Researcher: Where a helix ends in a loop, a binder must pair with exposed polar backbone while fitting around bulky side chains. Our nanobody faces such a site on a response regulatory domain-containing protein from Chloroflexota.

The target sequence is: MDGRHHILVVEDEKDWREDIFRENLEGAGYRVTTSSSYDEAIAALTRLAFDLVVIDVNLTGQRGNQDGIRVLEQIAYRGHRAKAIVVSGSKNRAMAAENVKRFQPVAFLDKSKFDVTEFLALIEETLAGDQ

The starting nanobody is: QVQLVESGGGLVQPGGSLRLSCAASGFTFSSYIMNWYRQVPGQGLEWVTSIRPDGITFYADSVKGRFTVSRDNPKSTVSLQMNSLKPEDTGVYYCMALSYSGGRTEHWGQGTQVTVSS

Co-folded model of the target and the binder:
């Protein structure tokens, strides 16, 4: 039963990665792979094909870190088919949104205003018509 | 109209070789990243390789060292040389063109069957 859409979640904070993203996405019927770092995300992208990637901008917890944007750059640079949804905390959100604009993610979401229902609806809409 | 047409698939014994070709028309081929994907029975699509407009290549770990992708921008073709083929390489191979210029655009071929079997 692996004809389901496959989503990569790139997020270093365990609660967001496991309890918010993976649990809700799997509950909605998606196949989910998680990565907690830039290196793990690249390793997953070289082994598996994904329909969508959910990427947090900051993957280290250090102020100013934008390793999530580096993942997005590699997806685009390598020509992977996966579409991207970028998430970020509200602090520095405007700067992060500007930095990802050239990669044309499907959406840029503010984690401080995160709504699971809206998130799942966005993903369903994004993947509609795929395959 | 946009077209991507794969050819070169067939039946080959383990350890053998095949060369796939993809002919493109209806878009500016030289500006697109070209990809090969394969559909393995009972699994989703698997990314195989990509080649950028400037010739830089990327390979899935499972094919690295055995497969070589190349492109001919004047002829609007991308090729995949597949050596040391294994039964797990069996699948439908799709050519796919991807560009982020002016939005994200992707084009797919209809696929060509590769079967590796004794």
């Amino acid at each position: 039963m692996d004809g389901r859409h496959h989503i990569l979640v790139v997020e270093d904070e365990k609660d967001w990665r496991e309890d918010i993203f993976r649990e809700n996405l799997e509950g909605a019927g998606y196949r989910v792979t998680t990565s907690s770092s830039y290196d793990e995300a690249i390793a997953a992208l070289t082994r598996l094909a994904f329909d969508l990637v959910v990427i947090d901008v900051n993957l280290t917890g250090q102020r100013g870190n934008q390793d999530g944007i580096r993942v997005l750059e590699q997806i685009a640079y390598r020509g992977h088919r996966a579409k991207a949804i970028v998430v970020s905390g509200s602090k520095n959100r405007a700067m992060a949104a500007e930095n990802v604009k050239r990669f044309q993610p499907v959406a840029f979401l503010d984690k401080s205003k995160f709504d699971v229902t809206e998130f799942l609806a966005l993903i369903e809409e994004t993947l509609a018509g795929d395959q | 109209q946009v077209q991507l047409v794969e050819s070169g698939g067939g039946l080959v014994q383990p350890g053998g070789s095949l060369r796939l070709s993809c002919a493109a028309s209806g878009f500016t081929f030289s500006s697109y990243i070209m990809n090969w994907y394969r559909q393995v029975p009972g699994q989703g699509l698997e990314w195989v390789t990509s080649i950028r407009p400037d010739g830089i290549t990327f390979y899935a770990d499972s094919v690295k060292g055995r497969f070589t992708v190349s492109r001919d921008n004047p002829k609007s073709t991308v090729s995949l040389q597949m050596n040391s083929l294994k039964p797990e390489d069996t699948g439908v191979y799709y050519c796919m063109a991807l560009s982020y210029s002016g939005g994200r655009t992707e084009h797919w071929g209809q696929g060509t069957q590769v079967t590796v079997s004794s």

Numbering runs sequentially along each chain, without an antibody scheme. What holds the pair together?

Modeller: Every structure and outcome here is a computed prediction, with nothing measured. The nanobody's CDR loops and framework meet the target mainly from Ala76 to Arg81, through packing and hydrogen bonds to its backbone. Each trial is compared with the baseline, the best design so far.

Researcher: The binder's Ser31, in CDR1, has no stable contact with the target. Will Ser31→Asp let it engage more strongly?

Modeller: No, about as strongly, by prediction. Aspartate finds no partner either, so its charge probably lies too far away to matter. Ser31 stays.

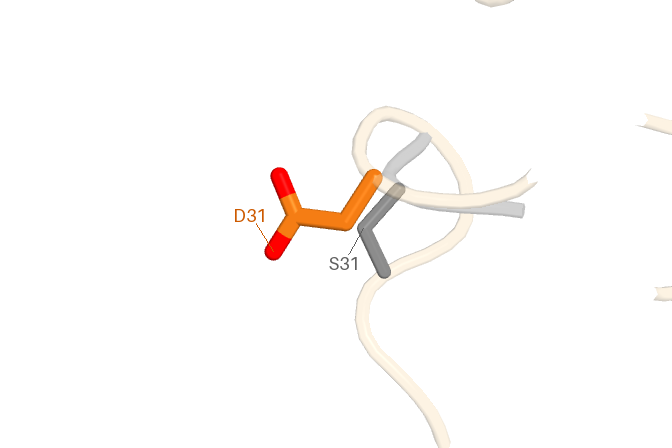
Ser31→Asp, with the old side chain gray and the new one orange; target residues, blue in close-ups, are too distant to appear here. Dashes in these pictures mark polar contacts in a single prediction; the text counts only contacts that most of the models share.

Researcher: Tyr100, in the binder's CDR3, rests against the target's Ala76. For Tyr100→Phe, what is the direction of any change in binding?

Modeller: No real change is predicted. Phenylalanine keeps the Ala76 contact, suggesting that the ring suffices in this design. With no gain, tyrosine remains.

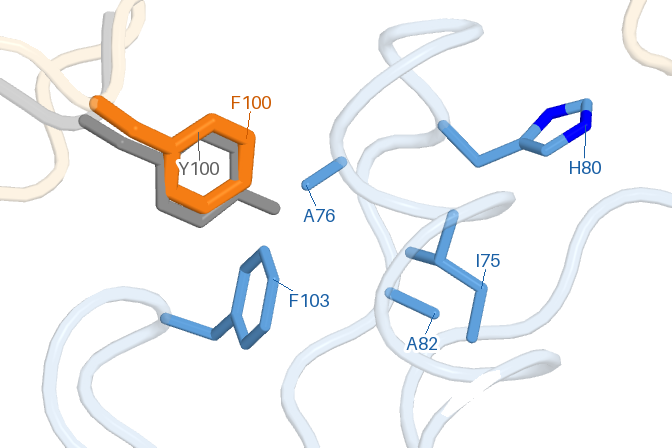
Tyr100→Phe beside the target's Ala76, His80 and Phe103.

Researcher: The binder's Asp54, in CDR2, makes no lasting contact. Which way does affinity move with Asp54→Glu?

Modeller: Upward, in the prediction. Glutamate keeps the charge and adds a methylene, just reaching the target's Tyr77. That reach may help, though so light a touch hardly explains the gain. Glu54 enters the baseline.

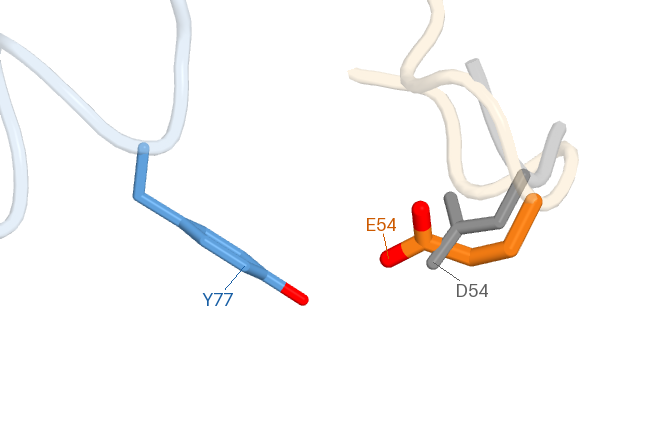
Asp54→Glu near the target's Tyr77.

Researcher: Also in CDR2, Phe58 lies against the target's Tyr77 and Arg78. Will Phe58→Met strengthen binding?

Modeller: No, predicted binding is far weaker, and no reliable arrangement of the complex emerges. Methionine is hydrophobic but flexible, and probably cannot replace a flat ring against those side chains.

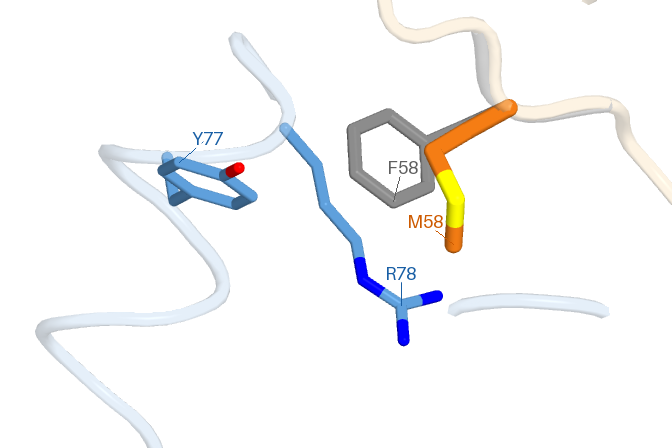
Phe58→Met, overlaid on the earlier pose, with the target's Tyr77 and Arg78.

Researcher: With Glu54 in place, the binder's Tyr100 touches the target's Phe103 as well as Ala76. What direction does binding take with Tyr100→Phe now?

Modeller: Sharply downward, according to the model. Phenylalanine retains Ala76 but loses Phe103. The hydroxyl may extend or position the ring for that second contact, so a mutation tolerated in one background can be costly in another.

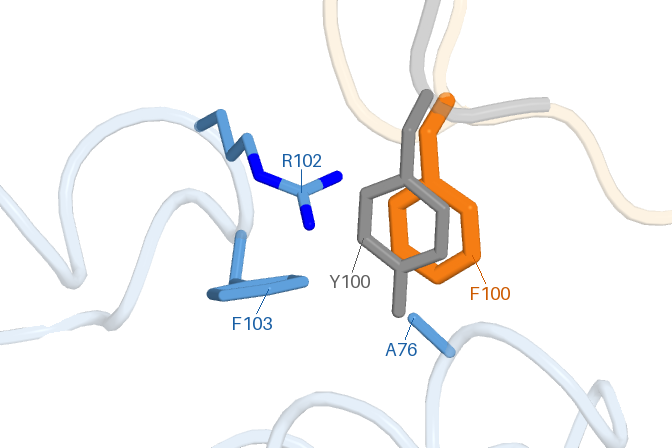
Tyr100→Phe with the target's Ala76, Arg102 and Phe103.

Researcher: Ile33, in the binder's CDR1, sits against the target's Gly79. Where does affinity go with Ile33→Arg?

Modeller: Predicted affinity falls steeply, and the binder has no dependable placement. Glycine lets a compact hydrophobic group lie close to the backbone, where a long, charged arginine is probably hard to accommodate.

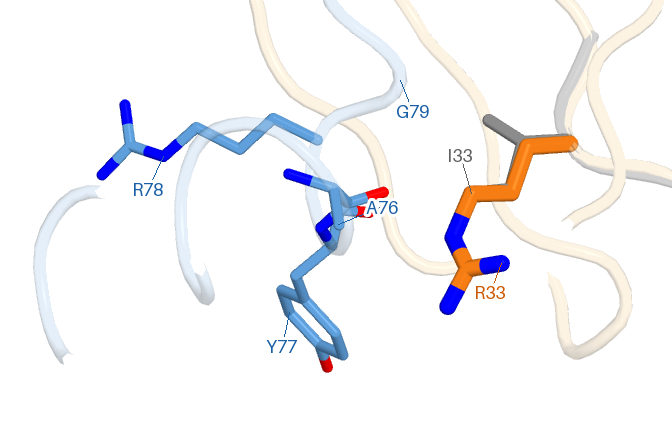
Ile33→Arg, superimposed on the earlier pose, beside target residues Ala76 to Gly79.

Researcher: The binder's Gly103, in CDR3, only grazes the target's Gln104. Will Gly103→Lys make it engage more strongly?

Modeller: Yes, more strongly, the prediction says. Lysine also just brushes Gln104, but the binder's neighbouring Gly102 gains a hydrogen bond from its backbone to that residue. Replacing a flexible glycine may settle the loop into a useful shape. Lys103 joins Glu54 in the baseline.

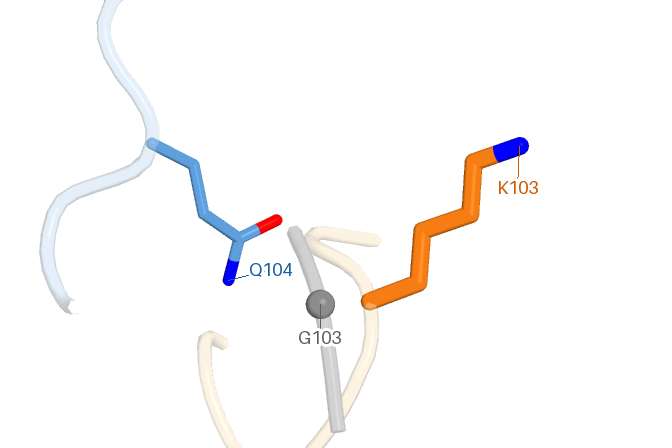
Gly103→Lys next to the target's Gln104.

Researcher: Tyr100→Gly removes the binder side chain that meets the target's Ala76 and Phe103. In which direction does binding change?

Modeller: Downward, with a large predicted loss. Glycine holds no steady contact, and new packing between the binder's Tyr37 and the target's Ala49 does not compensate. Losing the ring probably leaves a gap and loosens CDR3.

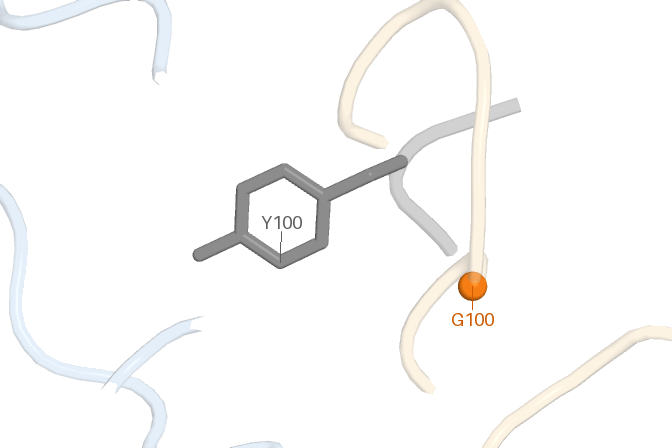
Tyr100→Gly, with the old binder laid onto the new pose and no target residue near enough to draw.

Researcher: The binder's Arg52, in CDR2, leans on the target's Tyr77 and hydrogen-bonds to its backbone. Which way does Arg52→Tyr move affinity?

Modeller: Far down, by prediction, leaving the pose uncertain. Arginine offers a flexible stem for packing and hydrogen-bond donors at its tip. A rigid tyrosine probably cannot do both jobs here.

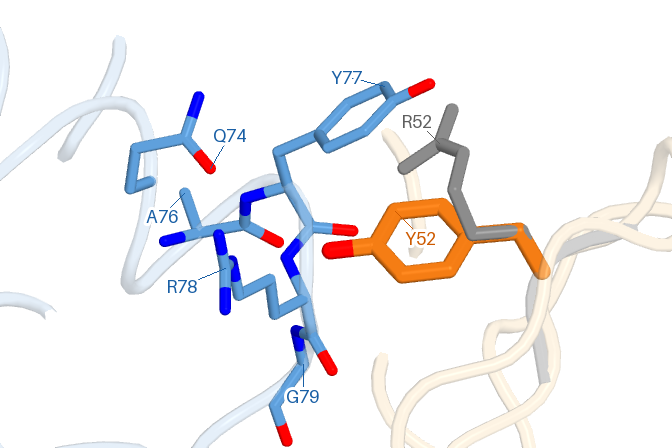
Arg52→Tyr, placed on the earlier pose, near the target's Ala76, Tyr77 and Arg78.

Researcher: Ser50, in the binder's CDR2, hydrogen-bonds to the backbone of the target's Arg78. Will Ser50→Gln give a stronger hold?

Modeller: No, a much weaker one is expected, and the model finds no convincing pose. Glutamine can donate a hydrogen bond too, but is probably too long for a space that serine already spans.

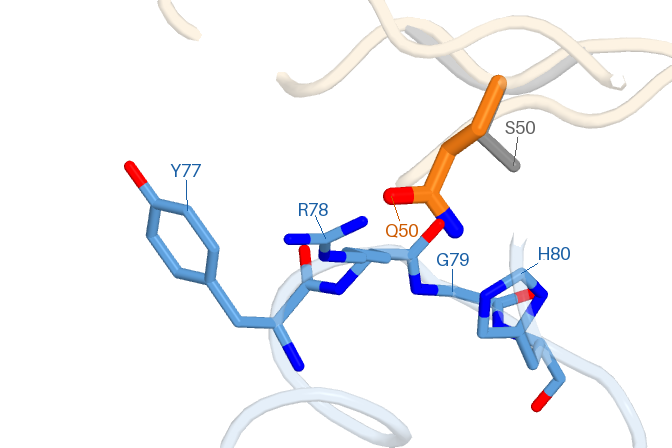
Ser50→Gln, overlaid on the earlier pose, beside target residues Tyr77 to His80.

Researcher: Phe58→Leu puts a branched side chain where the binder's ring meets the target's Tyr77 and Arg78. What is the direction of any change?

Modeller: Computed binding deteriorates greatly. Leucine still touches both, but the backbone hydrogen bond between the binder's Asp61 and the target's Thr46 disappears. Together with methionine, this suggests that the ring's shape matters beyond hydrophobicity, perhaps by seating the adjoining framework.

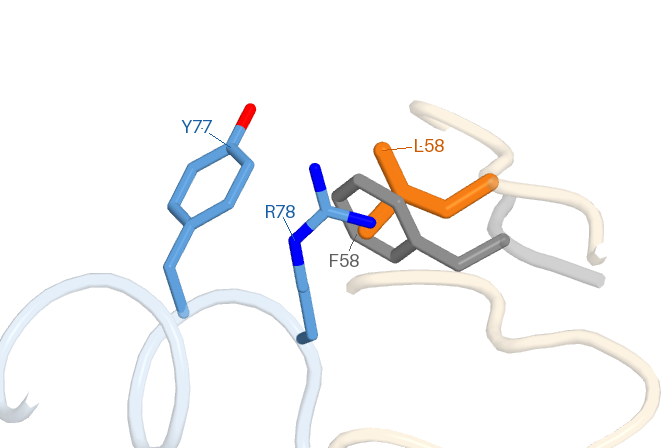
Phe58→Leu against the target's Tyr77 and Arg78.

Researcher: The binder's Glu54 makes only glancing contact with the target's Tyr77. Where does Glu54→Arg take affinity?

Modeller: Steeply downward in the prediction, with no trustworthy pose. That faint contact does not explain so large a loss. Both acidic residues are accommodated, so a positive charge near the binder's own Arg52 may be the problem, or the added bulk.

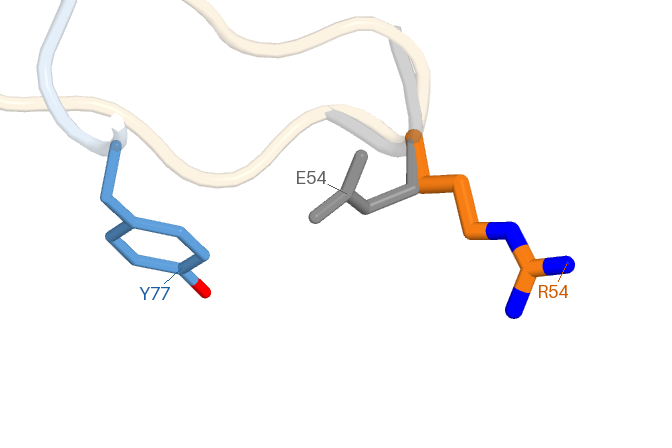
Glu54→Arg, superimposed on the earlier pose, near the target's Tyr77.

Researcher: Ser50→Glu replaces the binder hydroxyl that bonds to the target's Arg78 backbone. Will an acid near that arginine strengthen binding?

Modeller: No, binding is predicted to be far weaker, again without a credible pose. Glutamate is about as long as glutamine, and its carboxylate cannot donate a hydrogen bond to a backbone carbonyl. Both results point to limited room.

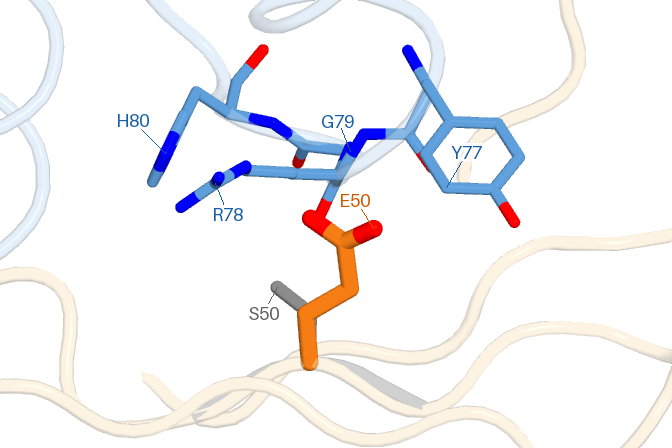
Ser50→Glu, placed on the earlier pose, with the target's Arg78, Gly79 and His80.

Researcher: Tyr100→Arg offers the target's Ala76 and Phe103 a long, charged side chain in place of the binder's ring. Which direction does binding take?

Modeller: Strongly downward, as modelled, and the complex cannot be placed with confidence. This largely nonpolar patch probably suits a charge poorly. Nothing tried here improves on tyrosine.

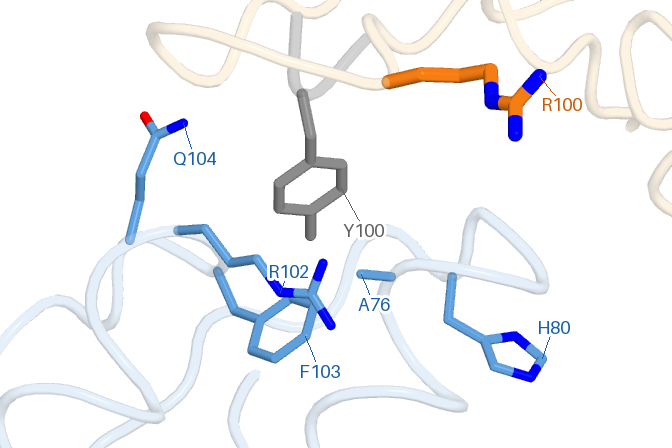
Tyr100→Arg, overlaid on the earlier pose, near the target's Ala76, Arg102 and Phe103.

Researcher: The backbone of the binder's Gly102, in CDR3, hydrogen-bonds to the target's Gln104. Which way does affinity move with Gly102→Leu?

Modeller: Downward, in the prediction, and the pose shifts. Leucine nestles against the target's Leu72, Ile75, Ala76, Ala84 and Phe103, and makes backbone hydrogen bonds with Ala84, Phe103 and Gln104. Its CDR3 neighbours gain contacts too. However, the binder's Asn35 and Tyr37 lose their bonds to the target's Gly79 and Arg81 backbone, and the binder's Leu45 leaves Arg81. The new packing apparently costs more at the centre than it repays.

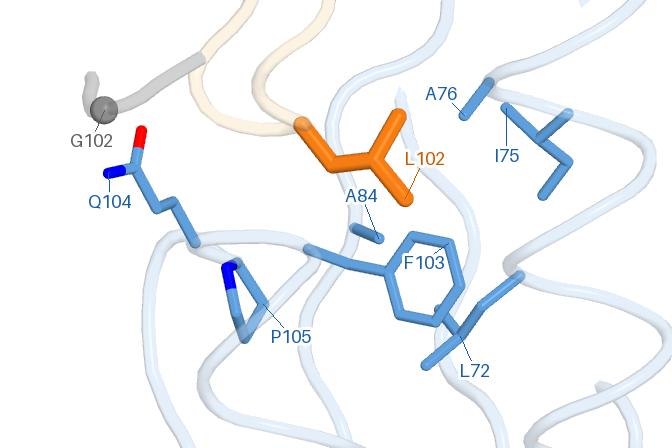
Gly102→Leu, with the old binder laid onto the new pose, among the target's Leu72, Ile75, Ala76, Ala84 and Phe103.

Researcher: The binder's Arg104, in CDR3, hydrogen-bonds to the target's Arg81 backbone, while its own backbone bonds to the target's Gln104. Will Arg104→Leu let it engage more strongly?

Modeller: No, much less strongly, by prediction. Leucine makes neither bond and merely skims Gln104. The binder's Asn35 also loses its bond to Gly79, and its Leu45 and Met96 lose their packing on Arg81. Arginine probably anchors CDR3 in a way that supports those contacts.

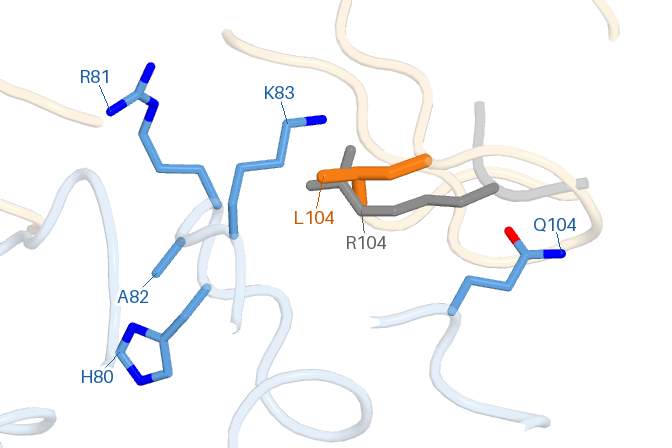
Arg104→Leu beside the target's Arg81, Ala82 and Gln104.

Researcher: Which design is best overall?

Modeller: The one carrying Asp54→Glu and Gly103→Lys. It is predicted to bind far better than the start, with moderate confidence in its interface.

Its sequence is: QVQLVESGGGLVQPGGSLRLSCAASGFTFSSYIMNWYRQVPGQGLEWVTSIRPEGITFYADSVKGRFTVSRDNPKSTVSLQMNSLKPEDTGVYYCMALSYSGKRTEHWGQGTQVTVSS

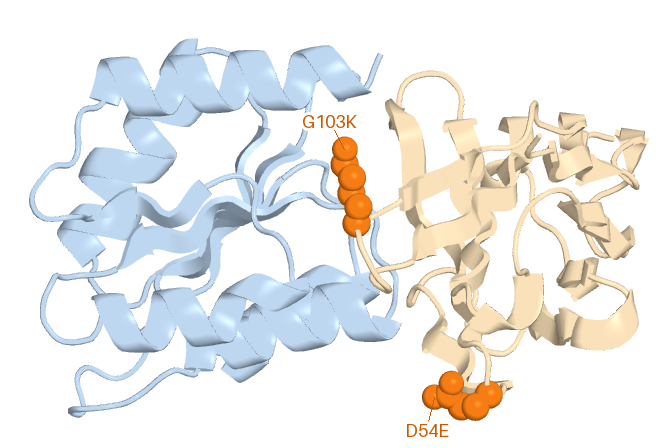
The final complex, with the target pale blue, the binder pale orange and the mutated side chains as orange spheres.

Researcher: What does this target want from a binder?

Modeller: The predictions favor hydrogen bonds to its backbone: from the binder's Arg52 to Tyr77, Ser50 to Arg78, Asn35 to Gly79, and Tyr37 and Arg104 to Arg81. Around these they favor fitted packing, with phenylalanine at binder position 58, tyrosine at 100 and compact isoleucine at 33. The binder's Trp47 and Leu98, and its Leu45, Met96 and Trp108 around the target's Arg81, add packing, though none of these is varied. At the edges, glutamate suits binder position 54, and lysine suits 103 beside a glycine at 102.

They disfavor longer side chains at 50, arginine at 33, 54 or 100, removing the rings at 58 and 100, and replacing the arginines at 52 and 104. Above all, they favor preserving the hold on the target's backbone, even over extra hydrophobic contacts nearby.